# Mutating a minibinder against a HigA2-like helix-turn-helix protein

Target, a HigA2-like helix-turn-helix domain-containing protein from a Thiotrichaceae bacterium (possibly a single domain of it): MTTHQTKSSGNVFADLGIEDSANFKIRAELMMAIDQWVHSSRLKQKDAAEILGIKQSRVSDLVNGKIDKFTVDFLINLLALTEQKVELKIKAA

Starting minibinder, 65 residues: SEEERKRIARMLFKILLSIPGVSPEKAEKFLAEHGKYSEDENEISFIFVDENGNEYYSFRLIKKQ

Structure prediction before any mutation:
Amino acid sequence: MTTHQTKSSGNVFADLGIEDSANFKIRAELMMAIDQWVHSSRLKQKDAAEILGIKQSRVSDLVNGKIDKFTVDFLINLLALTEQKVELKIKAA
Amino acid sequence: SEEERKRIARMLFKILLSIPGVSPEKAEKFLAEHGKYSEDENEISFIFVDENGNEYYSFRLIKKQ
Repeated sequence: MTTHQTKSSGNVFADLGIEDSANFKIRAELMMAIDQWVHSSRLKQKDAAEILGIKQSRVSDLVNGKIDKFTVDFLINLLALTEQKVELKIKAA
Repeated sequence: SEEERKRIARMLFKILLSIPGVSPEKAEKFLAEHGKYSEDENEISFIFVDENGNEYYSFRLIKKQ
């Protein structure tokens, strides 16, 4: 049995050397929550767009993982319209 | 459920592929075949682990109410 002492940060973006990895992780989490809401609500993209107050093309970008098109601020506002809560927990390193 | 785990894993995969410099080969390393999904009345959580059991991603969604 071989146990490597390579510790993951719990953030795949950091593990891949991507800059601003904490921001990427937060954006990814928000996008995954909204994507899950779209599917659990059984909404067509057009219907989701109407609820979120955005164009259908933005919904398509979101569910296709186009993370560079979204900011944390924008995503938090979208999530509020899905009746989900965003909870921020700050931990010492 | 297994369907929700697969969906969330697929979404993470799409996000990784949208980032320049991340190949499908590298992204597949993080596709969670052995991730854990749990749900109760207050939260849904996912923990994605690699083949050695190391956590490489996790998130928690707090249910409304």

The site was largely helical. It included the target's nonpolar V12, F13, L16, F24, A28, M31, M32 and I67, along with its polar K25, E29, D35, Q36, H39 and D68. The starting binder met it mainly through helix 1 and strand 3. All structures and outcomes described here came from computational prediction, and none was checked by experiment.

Each step was made on the running best and compared with it. Residues belong to the binder unless assigned to the target.

## Step 1: M11N + F59E + K64R

M11, in helix 1, lay against target M31, M32, D35, L62 and V63. F59, in strand 3, touched target E29 and M32, and the loop residue K64 touched target E83. Predicted affinity for the triple mutant was compromised. No reliable binding mode emerged. Making two hydrophobic contacts polar was a plausible cause, although the mutations were not separated.

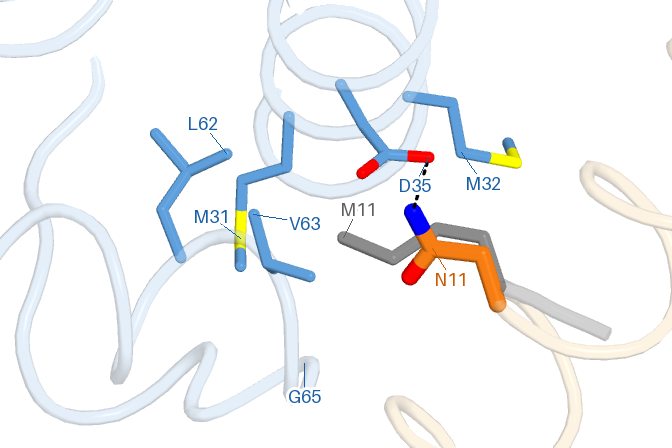
M11N, with the old side chain in gray, the new in orange, and target M31, M32, D35, L62, V63 and G65 in blue. Each close-up shows one of several predicted models, with close polar atoms joined by dashes; the text follows the consensus of the predictions, so the two can differ.

## Step 2: R7K + M11R

R7, in helix 1, formed a salt bridge with target D35 and a hydrogen bond with target H39, while M11 occupied its mostly nonpolar patch. For this pair, predicted binding was lower. The model could not place the binder with confidence. Lysine kept the charge at position 7 but shortened its reach, and arginine brought charge among the target's methionines; either may have contributed.

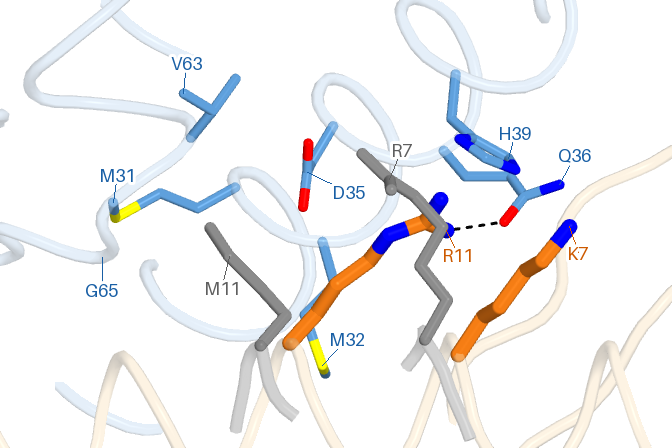
R7K + M11R near target M31, M32, D35, Q36, H39 and V63.

## Step 3: E4I + V22R + K64E

E4, in helix 1, hydrogen-bonded to target Q36, and the loop residues V22 and K64 touched target L16 and E83, respectively. In terms of predicted binding, the combination was a step backward. Its pose was uncertain. A lost hydrogen bond, a charge beside leucine or repulsion between glutamates could each have been responsible.

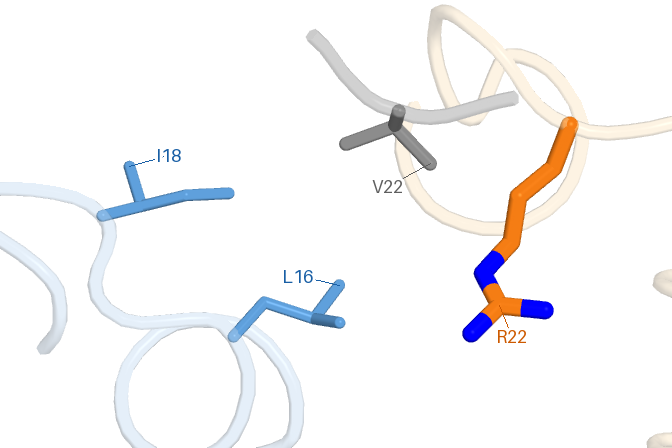
V22R, overlaid on the earlier design's pose, beside target L16 and I18.

## Step 4: R7Y

This mutation replaced only the arginine that engaged target D35 and H39. Modelled affinity was compromised, and no dependable pose was found. Tyrosine cannot form a salt bridge, so the result suggested that pairing with the target's aspartate mattered.

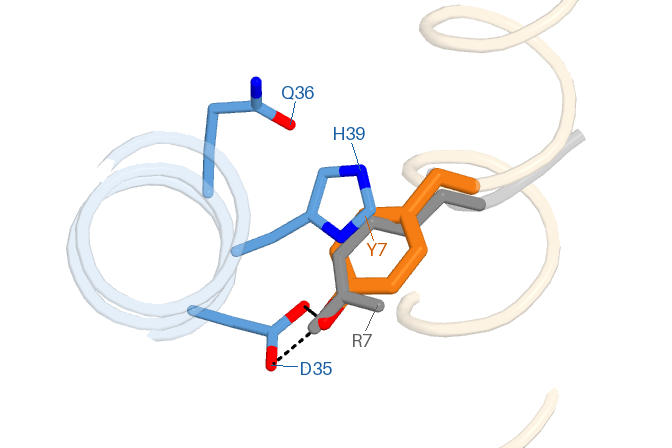
R7Y beside target D35, Q36 and H39.

## Step 5: I15F

I15, in helix 1, rested on target F13, A28, M31, G65 and I67. For I15F, predicted binding was steady. In a shifted pose, the ring left target F13 and reached target F24 and M32. R7 and K14 gained hydrogen bonds to target Q36 and N64, while K14 and S18 lost theirs to the target backbone. The gains and losses apparently balanced.

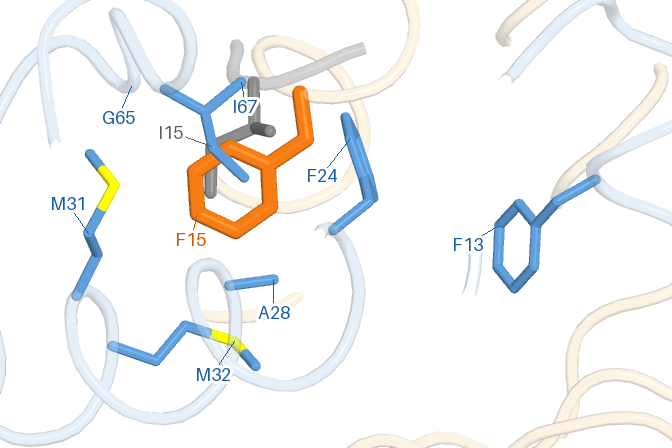
I15F among target F13, F24, A28, M31, M32, G65 and I67.

## Step 6: S18L

S18, late in helix 1, hydrogen-bonded to the backbone of target G65. In terms of computed binding, S18L fell behind the running best. The binder had no well-defined placement, perhaps because leucine added bulk with no polar group to offer this part of the target.

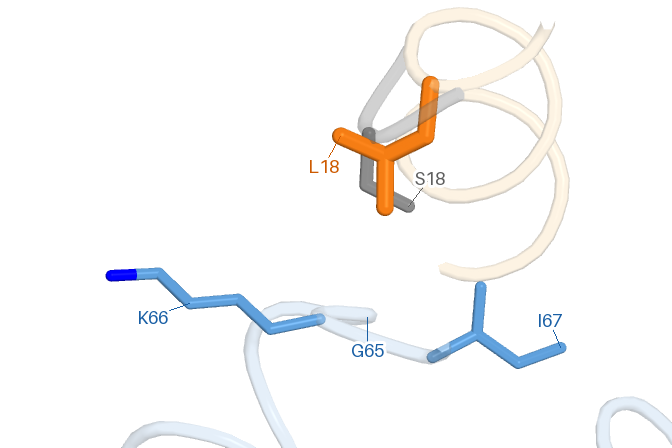
S18L beside target G65, K66 and I67.

## Step 7: S18R + K64E

The same serine was changed together with K64, which touched target E83. Predicted affinity improved, and the double mutant became the running best. R18 lay along target K66 and I67 and formed a salt bridge with target D68, whereas E64 made no persistent contact. The pose moved, bringing I15 to target F24, H34 to target V12 and F48 to target F13. I15 and I19 left target F13, and K14 lost its bond to target V63. The salt bridge was the likeliest explanation, but S18R was never tried alone.

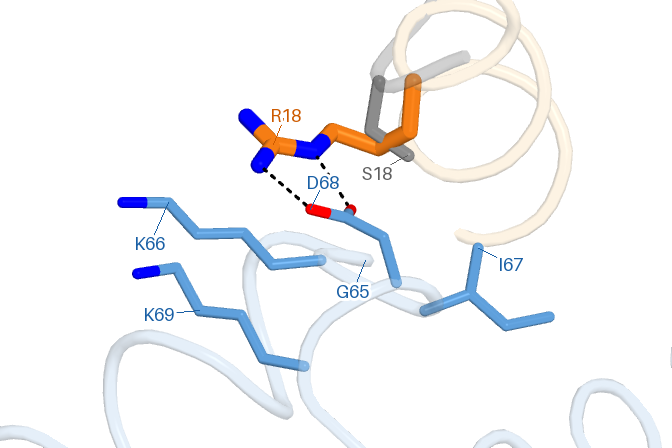
S18R beside target G65, K66, I67, D68 and K69.

## Step 8: L12F

L12, in helix 1, touched target M32. For L12F, expected binding held steady, and the mutation was not kept. The ring met the same methionine and seemed to add little in these surroundings.

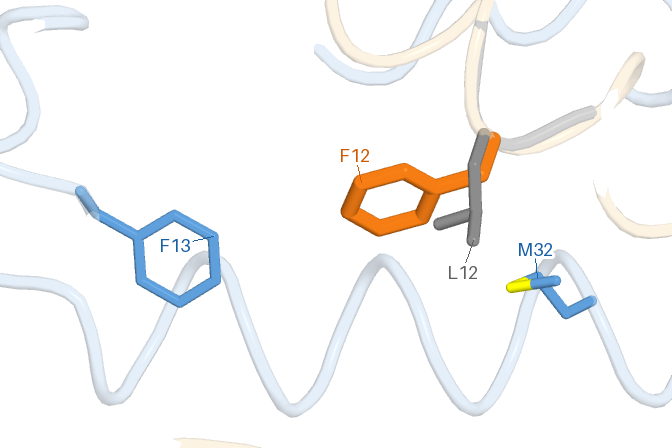
L12F beside target F13 and M32.

## Step 9: F48L

F48, in strand 2, contacted target V12 and F13. In terms of predicted binding, F48L was neither a gain nor a loss, and it was set aside. Leucine kept both partners despite a shift in pose, suggesting that the contact did not require a ring.

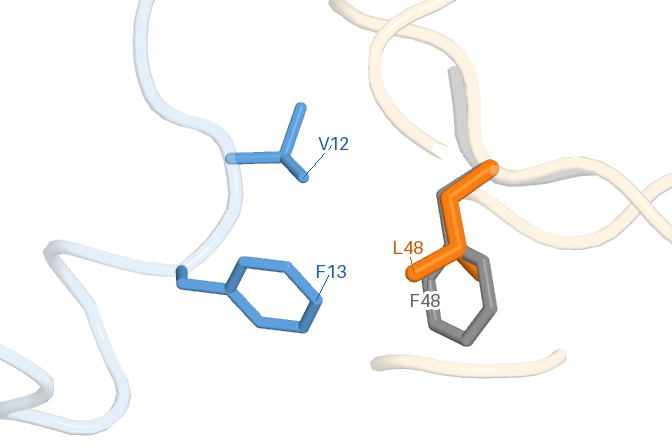
F48L beside target V12 and F13.

## Step 10: E2L

E2, at the start of helix 1, had no lasting contact with the target. Computed affinity was essentially unaltered. Leucine also stayed clear of the interface, and although Y57 gained contact with target E29, the running best stood.

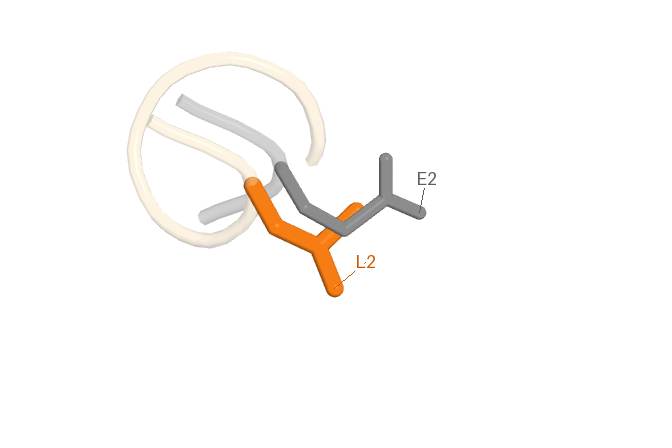
E2L, with no target residue near enough to be drawn.

## Step 11: R18Q + P20F

R18 touched target K66 and I67 and paired with target D68, while the loop residue P20 only grazed target L16. For this pair, predicted binding was much lower. No trustworthy complex resulted. Glutamine removed the charge needed for the salt bridge, though replacing proline may also have disturbed the loop.

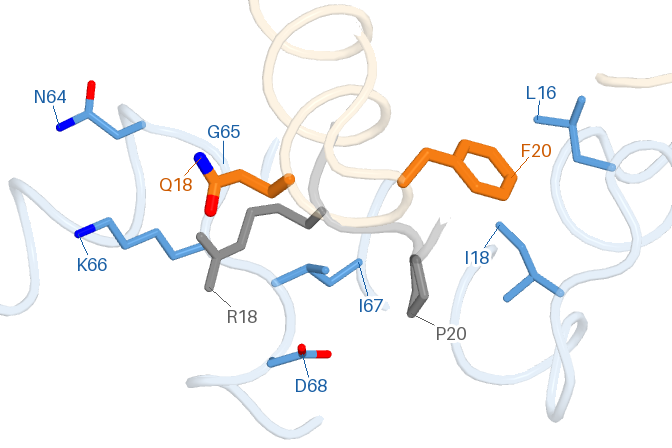
R18Q + P20F near target L16, I18, G65, K66, I67 and D68.

## Step 12: L12F + F30I + Y57F

L12 touched target M32; F30, in helix 2, touched target V12, F13 and L16; and Y57, in strand 3, touched target K25. In terms of predicted binding, the combination was an improvement, and all three mutations were carried forward.

As the pose shifted, F12 added target F13, I30 kept only target V12, and F57 spread across target F13, K25, A28, E29 and M32. K14 regained its backbone bond to target V63, while H34 left target V12 and F48 left target F13. Removing the tyrosine hydroxyl may have let the ring settle into nonpolar surroundings, but no single mutation could be credited.

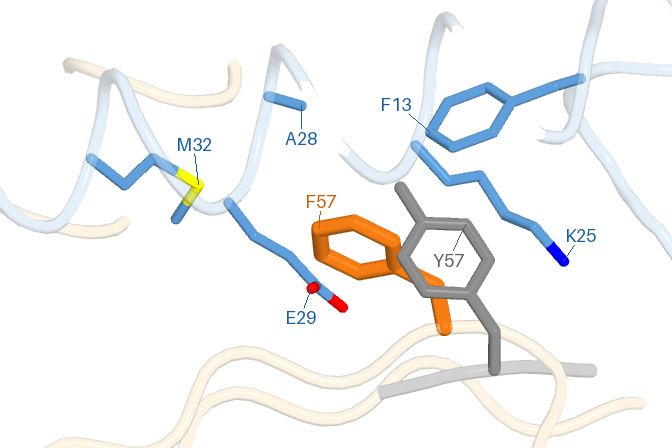
Y57F among target F13, K25, A28, E29 and M32.

## Step 13: F48L

By this point F48 only brushed target V12. Predicted affinity for F48L improved greatly, making it the running best. L48 packed against that valine, and I8, F46 and Y56 gained contacts with target Q36, M32 and D15, respectively. The smaller side chain probably let the repacked surface sit closer. Because the same mutation had been neutral in step 9, its value appeared to depend on the changes made in step 12.

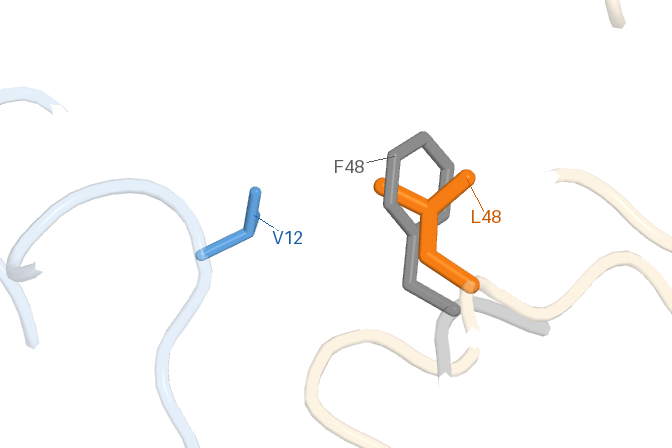
F48L beside target V12.

## Step 14: K14Q + L16K

In helix 1, K14 bonded to the backbone of target V63 and touched target N64, while L16 made only glancing contact with target F13 and L16. For the double mutant, modelled binding was far lower. Its placement was unresolved. Glutamine may have fallen short of the backbone, or lysine may have disrupted nonpolar packing around position 16.

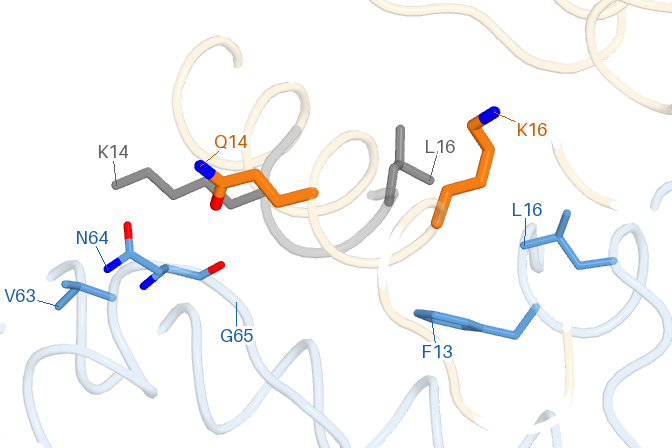
K14Q + L16K near target F13, L16, V63, N64 and G65.

## Step 15: L16G

Here the leucine skimming target F13 and L16 was changed alone. In terms of predicted binding, L16G was a large step backward. Glycine made no stable contact, F57 lost target V12, and R18 gained target G65. These small changes hardly explained the outcome. Leucine may instead have supported the binder's own fold, which a flexible glycine in a helix would tend to weaken.

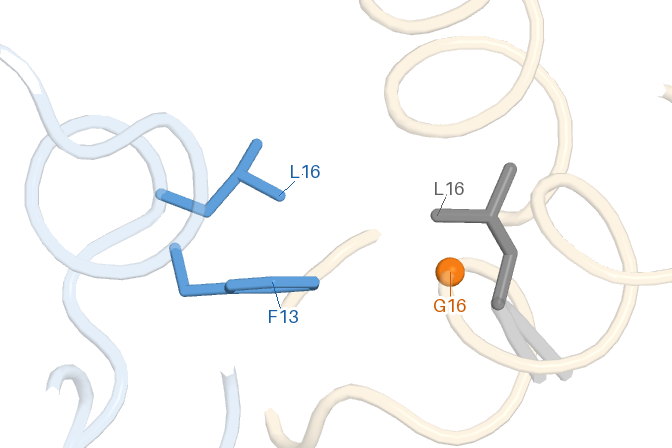
L16G beside target F13 and L16.

## Step 16: M11R + K26A + F59N

M11 sat against target M31, M32, D35, L62, V63 and G65. K26, in helix 2, scarcely reached target L16, and F59 covered target E29, M32, A33 and Q36. Expected affinity was severely compromised, with no credible pose. As in step 1, both hydrophobic residues flanking target M32 at positions 11 and 59 had become polar, the probable though unisolated cause.

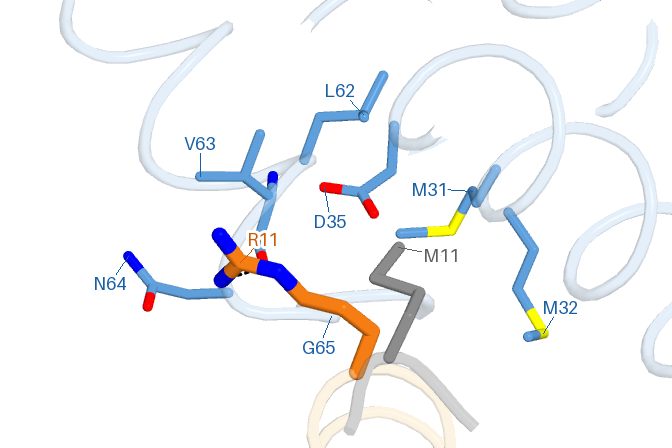
M11R among target M31, M32, D35, L62, V63, N64 and G65.

## Step 17: L48A

L48 packed against target V12. For L48A, predicted binding was much lower. Alanine no longer reached the target, and F12, F46 and Y56 lost target F13, M32 and D15, respectively, although I15 gained target F13. In this background leucine seemed to be the fitting size, with phenylalanine too bulky and alanine too short.

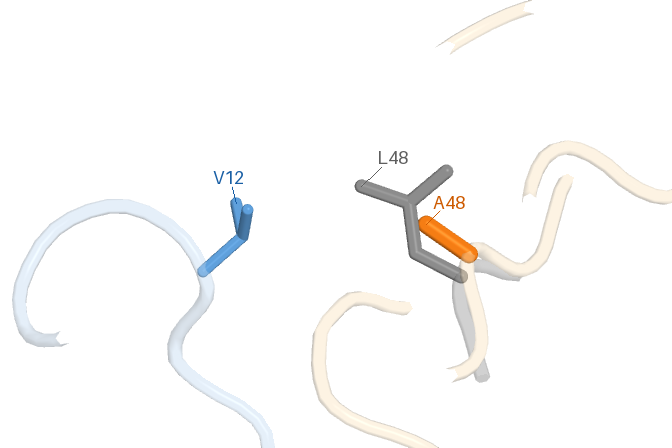
L48A beside target V12.

## Step 18: E4W + I15L + F57E

E4 lightly touched target Q36 and H39, I15 rested on target F24, A28, G65 and I67, and F57 spanned target V12, F13, K25, A28, E29 and M32. In terms of computed binding, the combination fell far behind the running best. No convincing pose was obtained. A carboxylate in a largely nonpolar patch near target E29 was the most obvious liability, but the other mutations could have contributed.

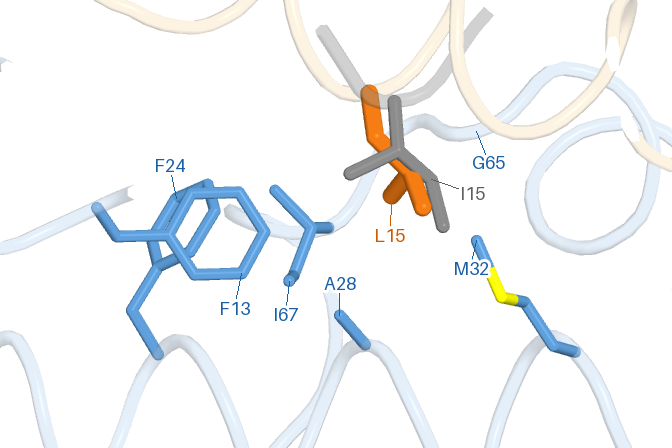
I15L among target F13, F24, A28, M32, G65 and I67.

## The resulting design

The overall best came from step 13 and carried L12F + S18R + F30I + F48L + Y57F + K64E. It had a confidently modelled interface and was predicted to bind far better than the starting design.

Final sequence: SEEERKRIARMFFKILLRIPGVSPEKAEKILAEHGKYSEDENEISFILVDENGNEYFSFRLIKEQ

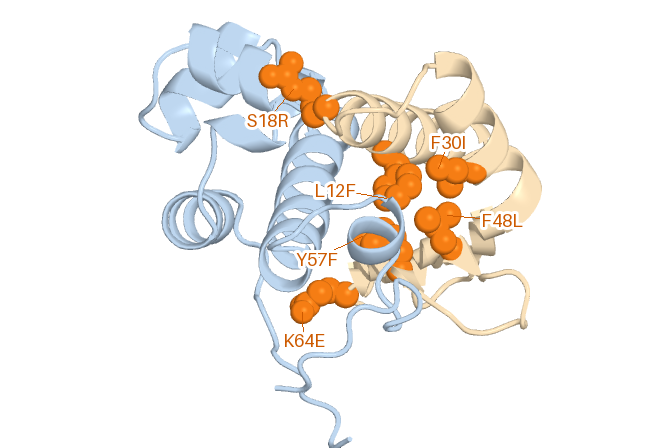
The final complex, with the target in pale blue, the binder in pale orange and the side chains that differ from the start as orange spheres.

## What this target wants from a binder

The predictions favored a hydrophobic center with positive charges at its edges. M11, F12, F57 and F59 surrounded target M32, while I15 and I19 covered the area around target F24. L48 packed on target V12, and Y56 made a backbone hydrogen bond with it. At the edges, R7 and R18 paired with target D35 and D68, and K14 reached the backbone of target V63.

The models argued against polar or charged replacements at positions 11, 57 and 59, although these were only tried in combinations. They also disfavored giving up either arginine, or putting glycine at position 16. Position 15 tolerated phenylalanine and position 2 appeared indifferent. Position 48 favored a medium-sized aliphatic side chain, but that preference emerged only after the surrounding packing had changed.